# Minibinder design against a TlpA family protein disulfide reductase

The site on this gammaproteobacterial TlpA family protein disulfide reductase poses a problem of mixed chemistry. It is built mostly from loops, where a tryptophan and several aliphatic side chains lie among aspartates, serines and a lysine. A binder has to cover the nonpolar surface without stranding the polar groups beside it.

Target sequence: MIKHKLITNLSVCLSLLFGSYAFAQKAPTFELPGDNKTINLKKLKGKVVYLDFWASWCAPCRKSFPWMNDMYSRYSDKNFSIIAVNLDASKSDAMKFLRGLPAKFDIAYDPDGIVASKYKLKVMPSSYLIDKNGALVFAHKGYREDDSNEIENKIRKLINSK

Starting design, an 80-residue minibinder: MSEYRYVLAVRYRARGKDVEKIVPLPVDTRREAIYELQKVVGRVVEKLEPESLDVEAIDPRGRVIPRHIEYDGETMMYYL

Computed backbone of the complex, before any changes:
């Protein structure tokens, strides 16, 4: 009977539409002060962005900085940027941390946690991958050395995608 | 009743001992209280390497300020 076939076809079409929308979520945009410039996420469309949230009082946050410096060194000339968003209430505490562990990538300052709240941050460190179209495609809570190769593979795939 | 405008409620477990402290803050603003909360977290984690830590700031009206920090020895949680 024709009704059975029509219901089946409608169900398949609906599944495809939902799959599409699941990958189209835009990363919350922001503009934050950096060290010698303003950091604006919208201006980074066309680049893959690794976004990290950290603070000087966050002991586990120290573990990810060497890996982020390595990723910056490997990929910064391949349409790839790193933004590490700082959550210290005092910039001087962030600067003390960075003197002991210098960053090759951009630091942005969010002392009131406004941008962190837009990303619904809870666990620190937290990191996000944002594709060339500004879509939020991956989120990672905490730092585990075992995960670093998988995350680098995701960065490479996103850099090579159209 | 506290004579300070703000206090920290500090709870941690280190070397199998539970400690709870109320720390009066000589500060007048919410922003200063959040800064002091972050400083206490950094010092306690560095100095004591606790198994767990929980720090809340409380305003002069007895309300918890939404900037609570929890640490379980591995994971840092920041409530915004």
């Amino acid at each position: 009977m024709i009704k059975h076939k029509l219901i089946t076809n409608l169900s398949v079409c609906l599944s495809l539409l939902f799959g599409s929308y699941a990958f189209a979520q835009k990363a919350p945009t922001f503009e934050l002060p950096g060290d010698n410039k303003t950091i604006n996420l919208k201006k980074l469309k066309g680049k893959v962005v690794y976004l990290d949230f950290w603070a000087s009082w966050c002991a586990p946050c120290r573990k990810s900085f060497p890996w982020m410096n390595d990723m910056y060194s490997r990929y910064s000339d391949k349409n790839f940027s790193i933004i590490a968003v700082n959550l210290d209430a005092s910039k001087s505490d962030a600067m003390k941390f960075l003197r002991g562990l210098p960053a090759k990538f951009d630091i942005a300052y969010d002392p009131d946690g406004i941008v962190a709240s837009k990303y619904k941050l809870k666990v620190m460190p937290s990191s996000y991958l944002i594709d060339k179209n500004g879509a939020l495609v991956f989120a990672h809570k905490g730092y585990r050395e075992d995960d670093s190769n998988e995350i680098e593979n995701k960065i490479r795939k996103l850099i090579n995608s159209k | 009743m506290s004579e300070y405008r703000y206090v920290l409620a500090v709870r941690y477990r280190a070397r199998g001992k539970d400690v709870e402290k109320i720390v009066p803050l000589p500060v007048d603003t919410r922003r200063e209280a959040i800064y002091e909360l972050q400083k206490v977290v950094g010092r306690v984690v560095e100095k004591l390497e606790p198994e767990s830590l929980d720090v809340e700031a409380i305003d002069p009206r007895g309300r918890v300020i939404p900037r609570h920090i929890e640490y379980d020895g591995e994971t840092m949680m920041y409530y915004l």

All structures here are predicted, and each effect comes from comparing modelled interfaces rather than from measurement. Every trial edits the current lead, initially the starting design, and its edits are carried forward only if the variant takes the lead.

Trial 1. One would expect the Q38E+R67S variant to bind much more weakly than the current lead. It has no reliable modelled placement. In the lead, binder Gln38, on the first helix, hydrogen-bonds to target Trp57 and the backbone of Leu87 and Ala89, while binder Arg67, in a loop, bonds to the backbone of target Asp112. Glutamate lacks the amide donor and brings negative charge near target Asp88, and serine is far shorter than arginine. Either change could be responsible.

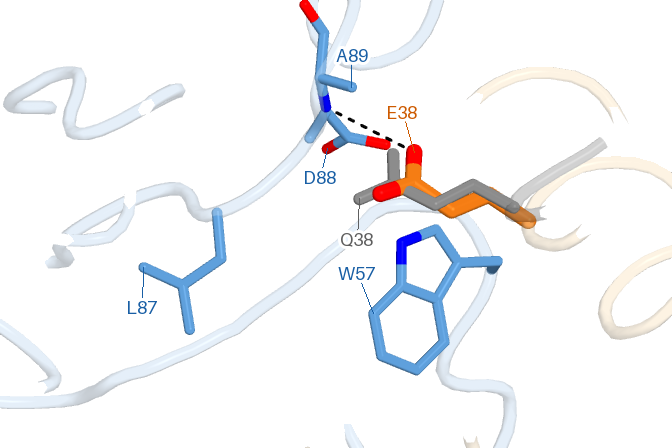
Q38E beside target Trp57, Leu87, Asp88 and Ala89, with the old side chain gray, the new one orange and the target blue, as in all close-ups. Throughout, dashed lines are the polar contacts of just the one model drawn; the text counts only contacts that most of the models share.

Trial 2. Y78W is predicted to reduce affinity sharply. Binder Tyr78, on the fifth strand, lies against target Trp57, Leu87 and Met124 and makes a backbone hydrogen bond with Lys122. The variant cannot be placed with confidence, which suggests that this space fits tyrosine too closely to take an indole.

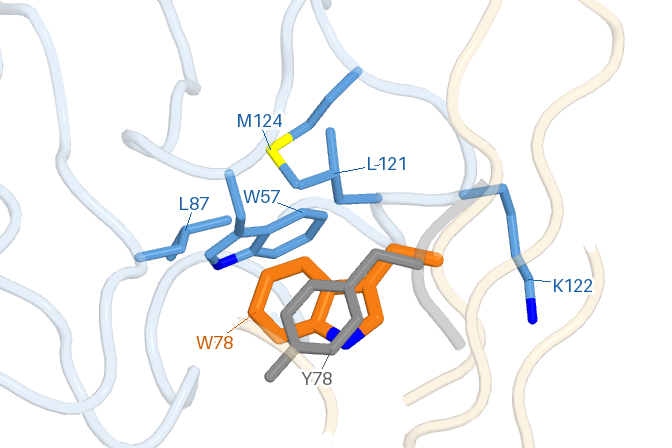
Y78W among target Trp57, Leu87, Leu121, Lys122 and Met124.

Trial 3. The predicted change in binding for V41L+L80V is a large decrease. Binder Val41, on the first helix, touches target Trp57, and the terminal Leu80 rests against target Ala116 and Leu121. Leucine may crowd the first contact, or valine may fall short of the second, but no dependable complex emerges to tell which.

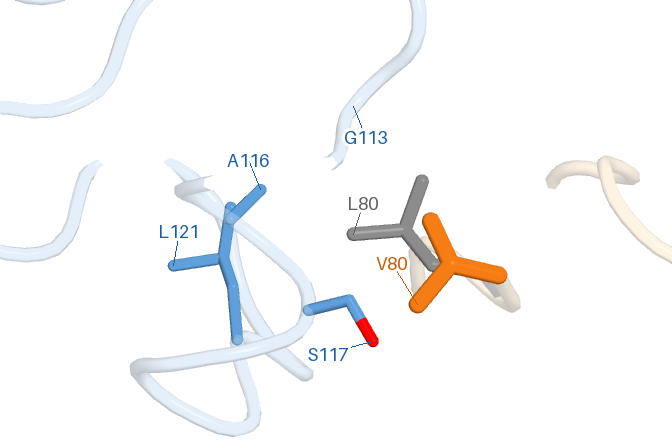
L80V near target Gly113, Ala116, Ser117 and Leu121.

Trial 4. In the modelled complex, L80Y binds far less favorably than the current lead. The variant finds no convincing position. The patch at target Ala116 and Leu121 probably suits an aliphatic side chain better than a bulky, rigid phenol.

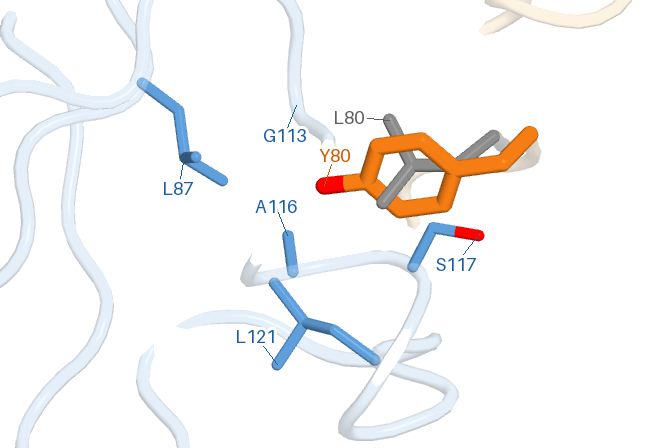
L80Y near target Leu87, Gly113, Ala116, Ser117 and Leu121.

Trial 5. V41I+T75D is expected to bind much more weakly than the current lead. Its placement is uncertain. Binder Thr75, in the loop before the fifth strand, contacts target Val123, a poor neighbor for a carboxylate. Isoleucine also adds bulk beside target Trp57, so the cause is unresolved.

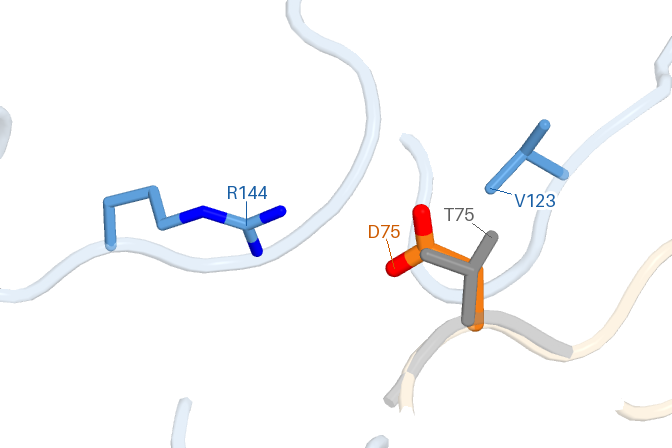
T75D with target Val123 and Arg144.

Trial 6. E74I is predicted to enhance affinity, and the variant becomes the current lead. Binder position 74 is in a loop and only grazes target Pro60, whether as glutamate or isoleucine. The contacts do not explain the gain.

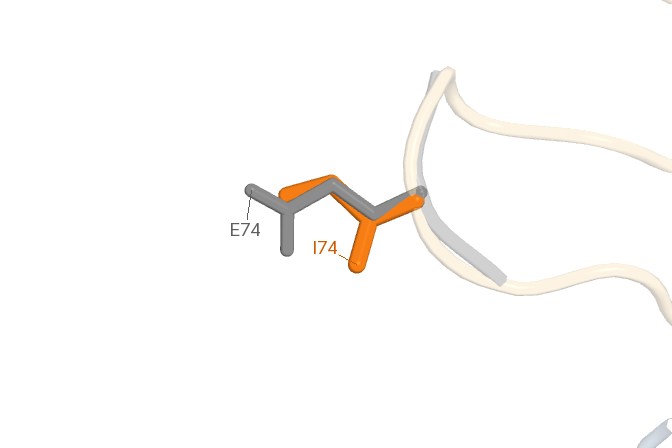
E74I, with no target residue close enough to be drawn.

Trial 7. For Y35R+M77F, the computed change in binding is an increase, and both edits are carried forward. Binder Tyr35, on the first helix, lay against target Ala89 and Ser90. Arg35 keeps the Ser90 contact, hydrogen-bonds to Ser92 and forms a salt bridge with Asp93, which binder Lys39 gives up. Binder Arg31 gains contacts with target Ala89 and Pro111. On the fifth strand, Phe77 touches target Lys122 and Val123, as methionine did. Arginine plausibly suits this polar, acidic edge, although neither edit is tested alone.

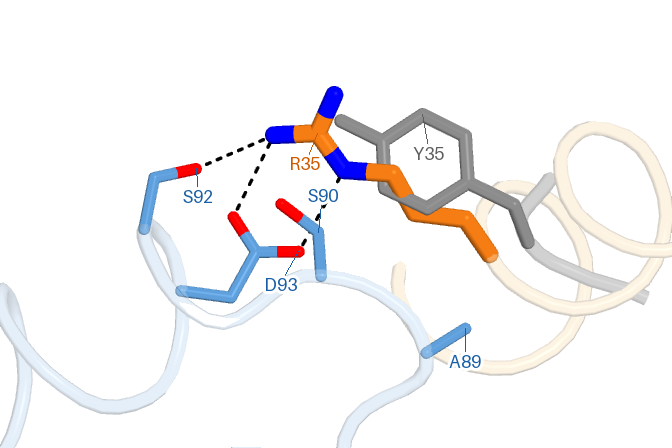
Y35R beside target Ala89, Ser90, Ser92 and Asp93.

Trial 8. The M76F variant is modelled to bind less favorably than the current lead. Binder Met76, on the fifth strand, contacts target Trp57 and Met124. Phenylalanine keeps Trp57 and the backbone bond to Met124, but trades packing against Met124 for Cys58 and Pro60. Binder Arg67 gains interactions with target Pro111 and Asp112, including a salt bridge, while binder Gln38 loses its hydrogen bond to Trp57 and binder Tyr79 leaves target Lys122. A rigid ring may fit this spot less well than flexible methionine.

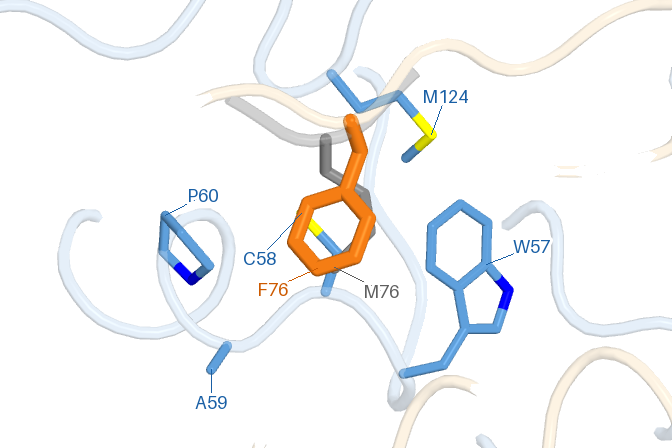
M76F among target Trp57, Cys58, Ala59, Pro60 and Met124.

Trial 9. One would expect E49D+G62K+M76F to bind far more weakly than the current lead. No trustworthy complex is obtained. Binder loop positions 49 and 62 have no lasting target contact in the lead, yet the drop exceeds that of M76F alone. Replacing glycine may strain the binder's own fold.

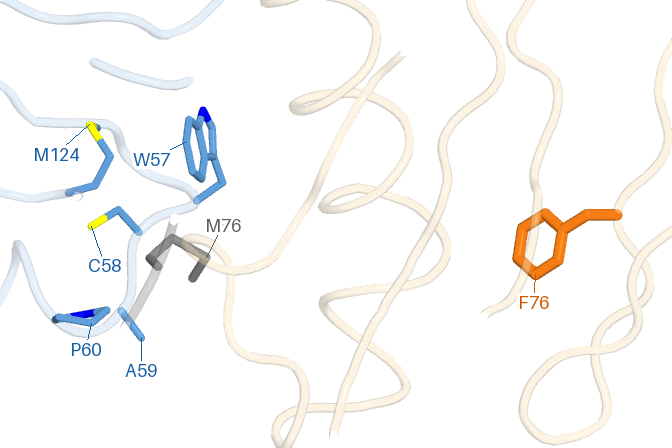
M76F, with the variant overlaid on the earlier design's pose, near target Trp57, Cys58, Ala59, Pro60 and Met124.

Trial 10. T29S+M76F is predicted to reduce affinity. Binder loop position 29 makes no regular target contact with either side chain. Phe76 sits as in trial 8, the same Gln38 and Tyr79 interactions disappear, and binder Arg31 also loses target Ala89. The resemblance points to phenylalanine as the main cost.

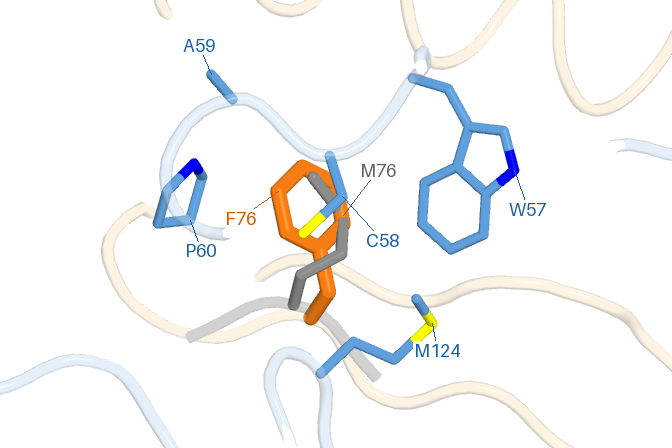
M76F with target Trp57, Cys58, Ala59, Pro60 and Met124.

Trial 11. The computed change in binding for R63G+V64E+M76F is a steep decrease. The variant has no well-defined position. Binder Arg63 and Val64 are loop residues without persistent target contacts, so any penalty beyond that of M76F is probably indirect, perhaps through loop shape or added negative charge.

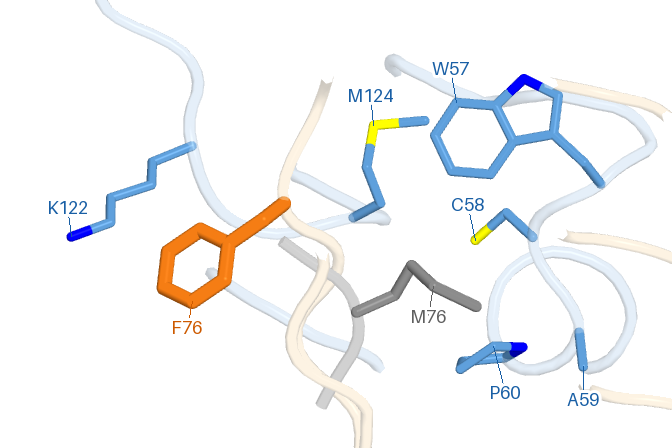
M76F, with the variant superimposed on the earlier design's pose, near target Trp57, Cys58, Ala59, Pro60, Lys122 and Met124.

Trial 12. In the modelled complex, K17R+H68R+I74E binds more favorably than the current lead and replaces it. Binder positions 17 and 68, on the second and fourth strands, have no sustained target contact before or after, and the restored Glu74 still only brushes target Pro60. Binder Met76 shifts its packing from target Met124 to Cys58, and binder Gln38 loses its hydrogen bond to target Trp57. These changes do not account for the gain, but they show that a lead can do without that bond and without Ile74.

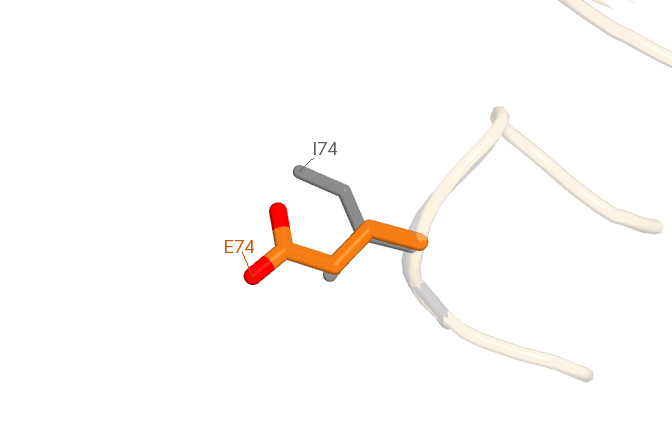
I74E, with no target residue near enough to appear.

Trial 13. R31A+R35Q+M76T is expected to bind much more weakly than the current lead. It cannot be placed reliably. The edits remove the binder's salt bridges from Arg31 to target Asp112 and from Arg35 to target Asp93, and shorten the side chain covering target Trp57, Cys58 and Pro60. Any of these could contribute.

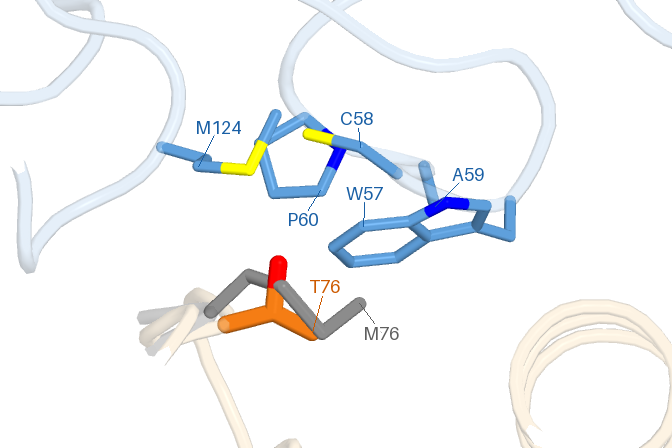
M76T, with the variant laid over the earlier design's pose, near target Trp57, Cys58, Ala59, Pro60 and Met124.

Trial 14. R31L+F77L is predicted to lower affinity greatly. The model settles on no credible arrangement. Leucine cannot reproduce binder Arg31's salt bridge with target Asp112, and it offers target Val123 less surface than binder Phe77 does. Since earlier leads managed with methionine at 77, the lost charge is the likelier cause.

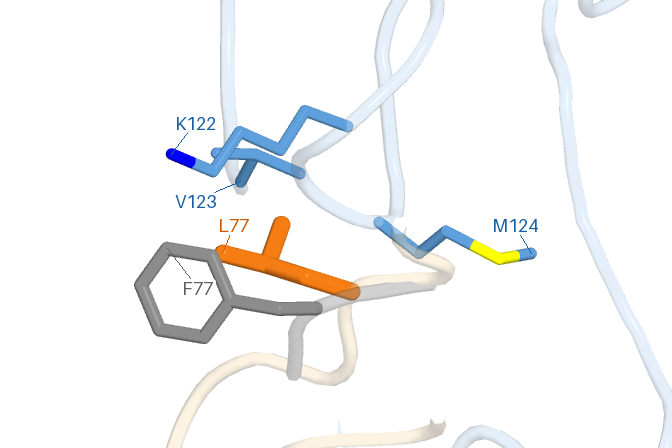
F77L, with the variant overlaid on the earlier design's pose, beside target Lys122, Val123 and Met124.

Trial 15. For Y78H+Y79L+L80M, the predicted change in binding is a decrease. Binder His78 keeps target Trp57, Met124 and the backbone bond to Lys122, but no longer reaches Leu87. Binder Leu79 gains a contact with Lys122, and Met80 preserves both of leucine's contacts. Binder Arg67 adds bonds to the target backbone, while binder Arg35 loses target Ser92. The smaller, more polar ring at 78 may underfill its site.

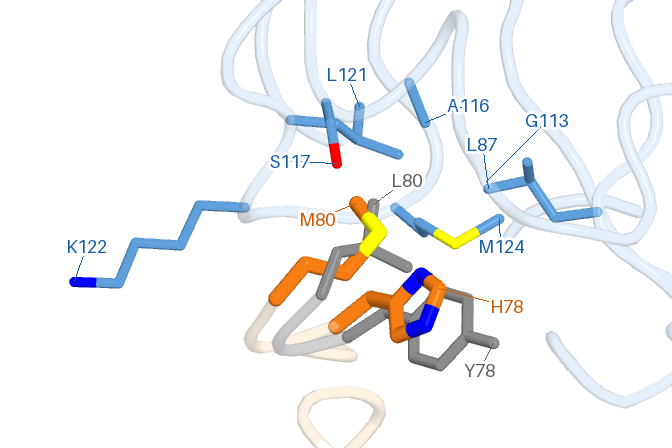
Y78H+L80M with target Leu87, Gly113, Ala116, Ser117, Leu121, Lys122 and Met124.

Trial 16. The K39Y+T75I+M76A variant is modelled to bind far less favorably than the current lead. Binder Ala76 keeps the backbone bond to target Met124 but loses all packing against Trp57, Cys58 and Pro60. Binder Ile75 only skims target Val123 and Met124, and Tyr39 lacks lysine's marginal contact with target Asp93. Uncovering nonpolar surface at 76 is a likely cost, though it is not isolated.

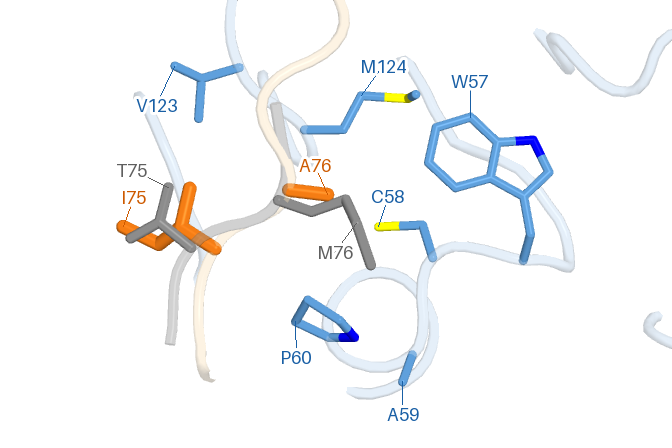
T75I+M76A with target Trp57, Cys58, Ala59, Pro60, Val123 and Met124.

Trial 17. One would expect R35L+Y78E to bind much more weakly than the current lead. Binder Leu35 touches target Ala89 and Ser90 but forfeits the bonds to Ser92 and Asp93. Binder Glu78 retains target Trp57 and the backbone bond to Lys122 while losing Leu87 and Met124. Both edits appear mismatched, putting a hydrocarbon at the acidic edge and a charge on the nonpolar patch.

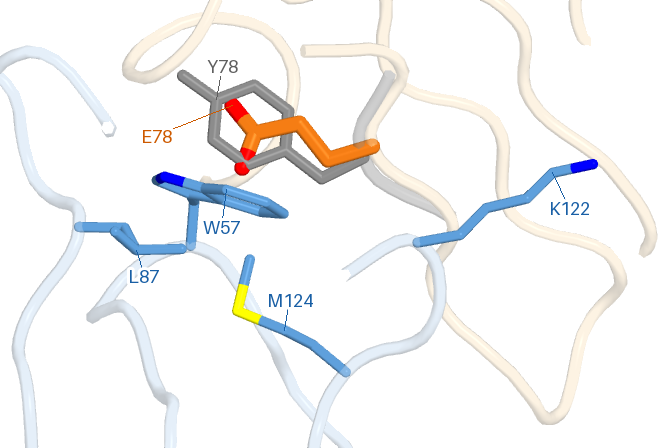
Y78E beside target Trp57, Leu87, Lys122 and Met124.

The best design overall comes from trial 12 and differs from the start by K17R+Y35R+H68R+M77F. It is predicted to bind far better than the start, with a confidently modelled interface.

Final sequence: MSEYRYVLAVRYRARGRDVEKIVPLPVDTRREAIRELQKVVGRVVEKLEPESLDVEAIDPRGRVIPRRIEYDGETMFYYL

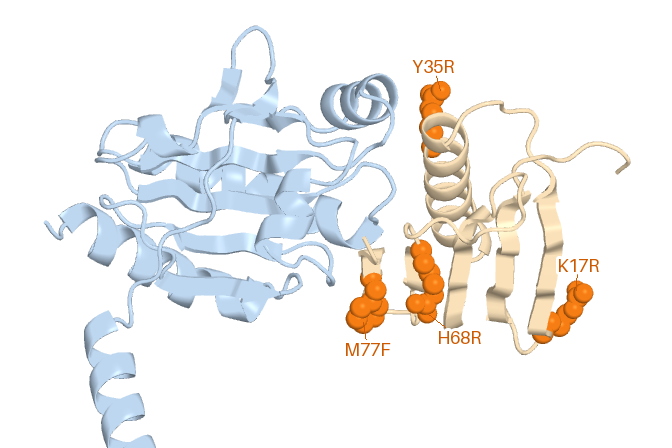
The whole final complex, with the target pale blue, the binder pale orange and side chains that differ from the start as orange spheres.

For this target, the predictions favor a binder strand whose backbone pairs with target Met124 and Lys122 through positions 76 and 78. They favor flexible methionine at 76 and tyrosine at 78 around target Trp57, which binder Ile69 also touches, and leucine at 80 against target Ala116 and Leu121. Binder Thr75 and Phe77 cover target Val123. On the polar side, the preferred arrangement has arginines at 31 and 35 facing target Asp112 and Asp93, with binder Gln38 and Arg67 hydrogen-bonding to the target backbone.

The clearest things to avoid, each tested alone, are phenylalanine at 76, tryptophan at 78 and tyrosine at 80. Combined edits also argue, less directly, against short side chains at 76, acidic ones at 38, 75 or 78, and removal of the interface arginines.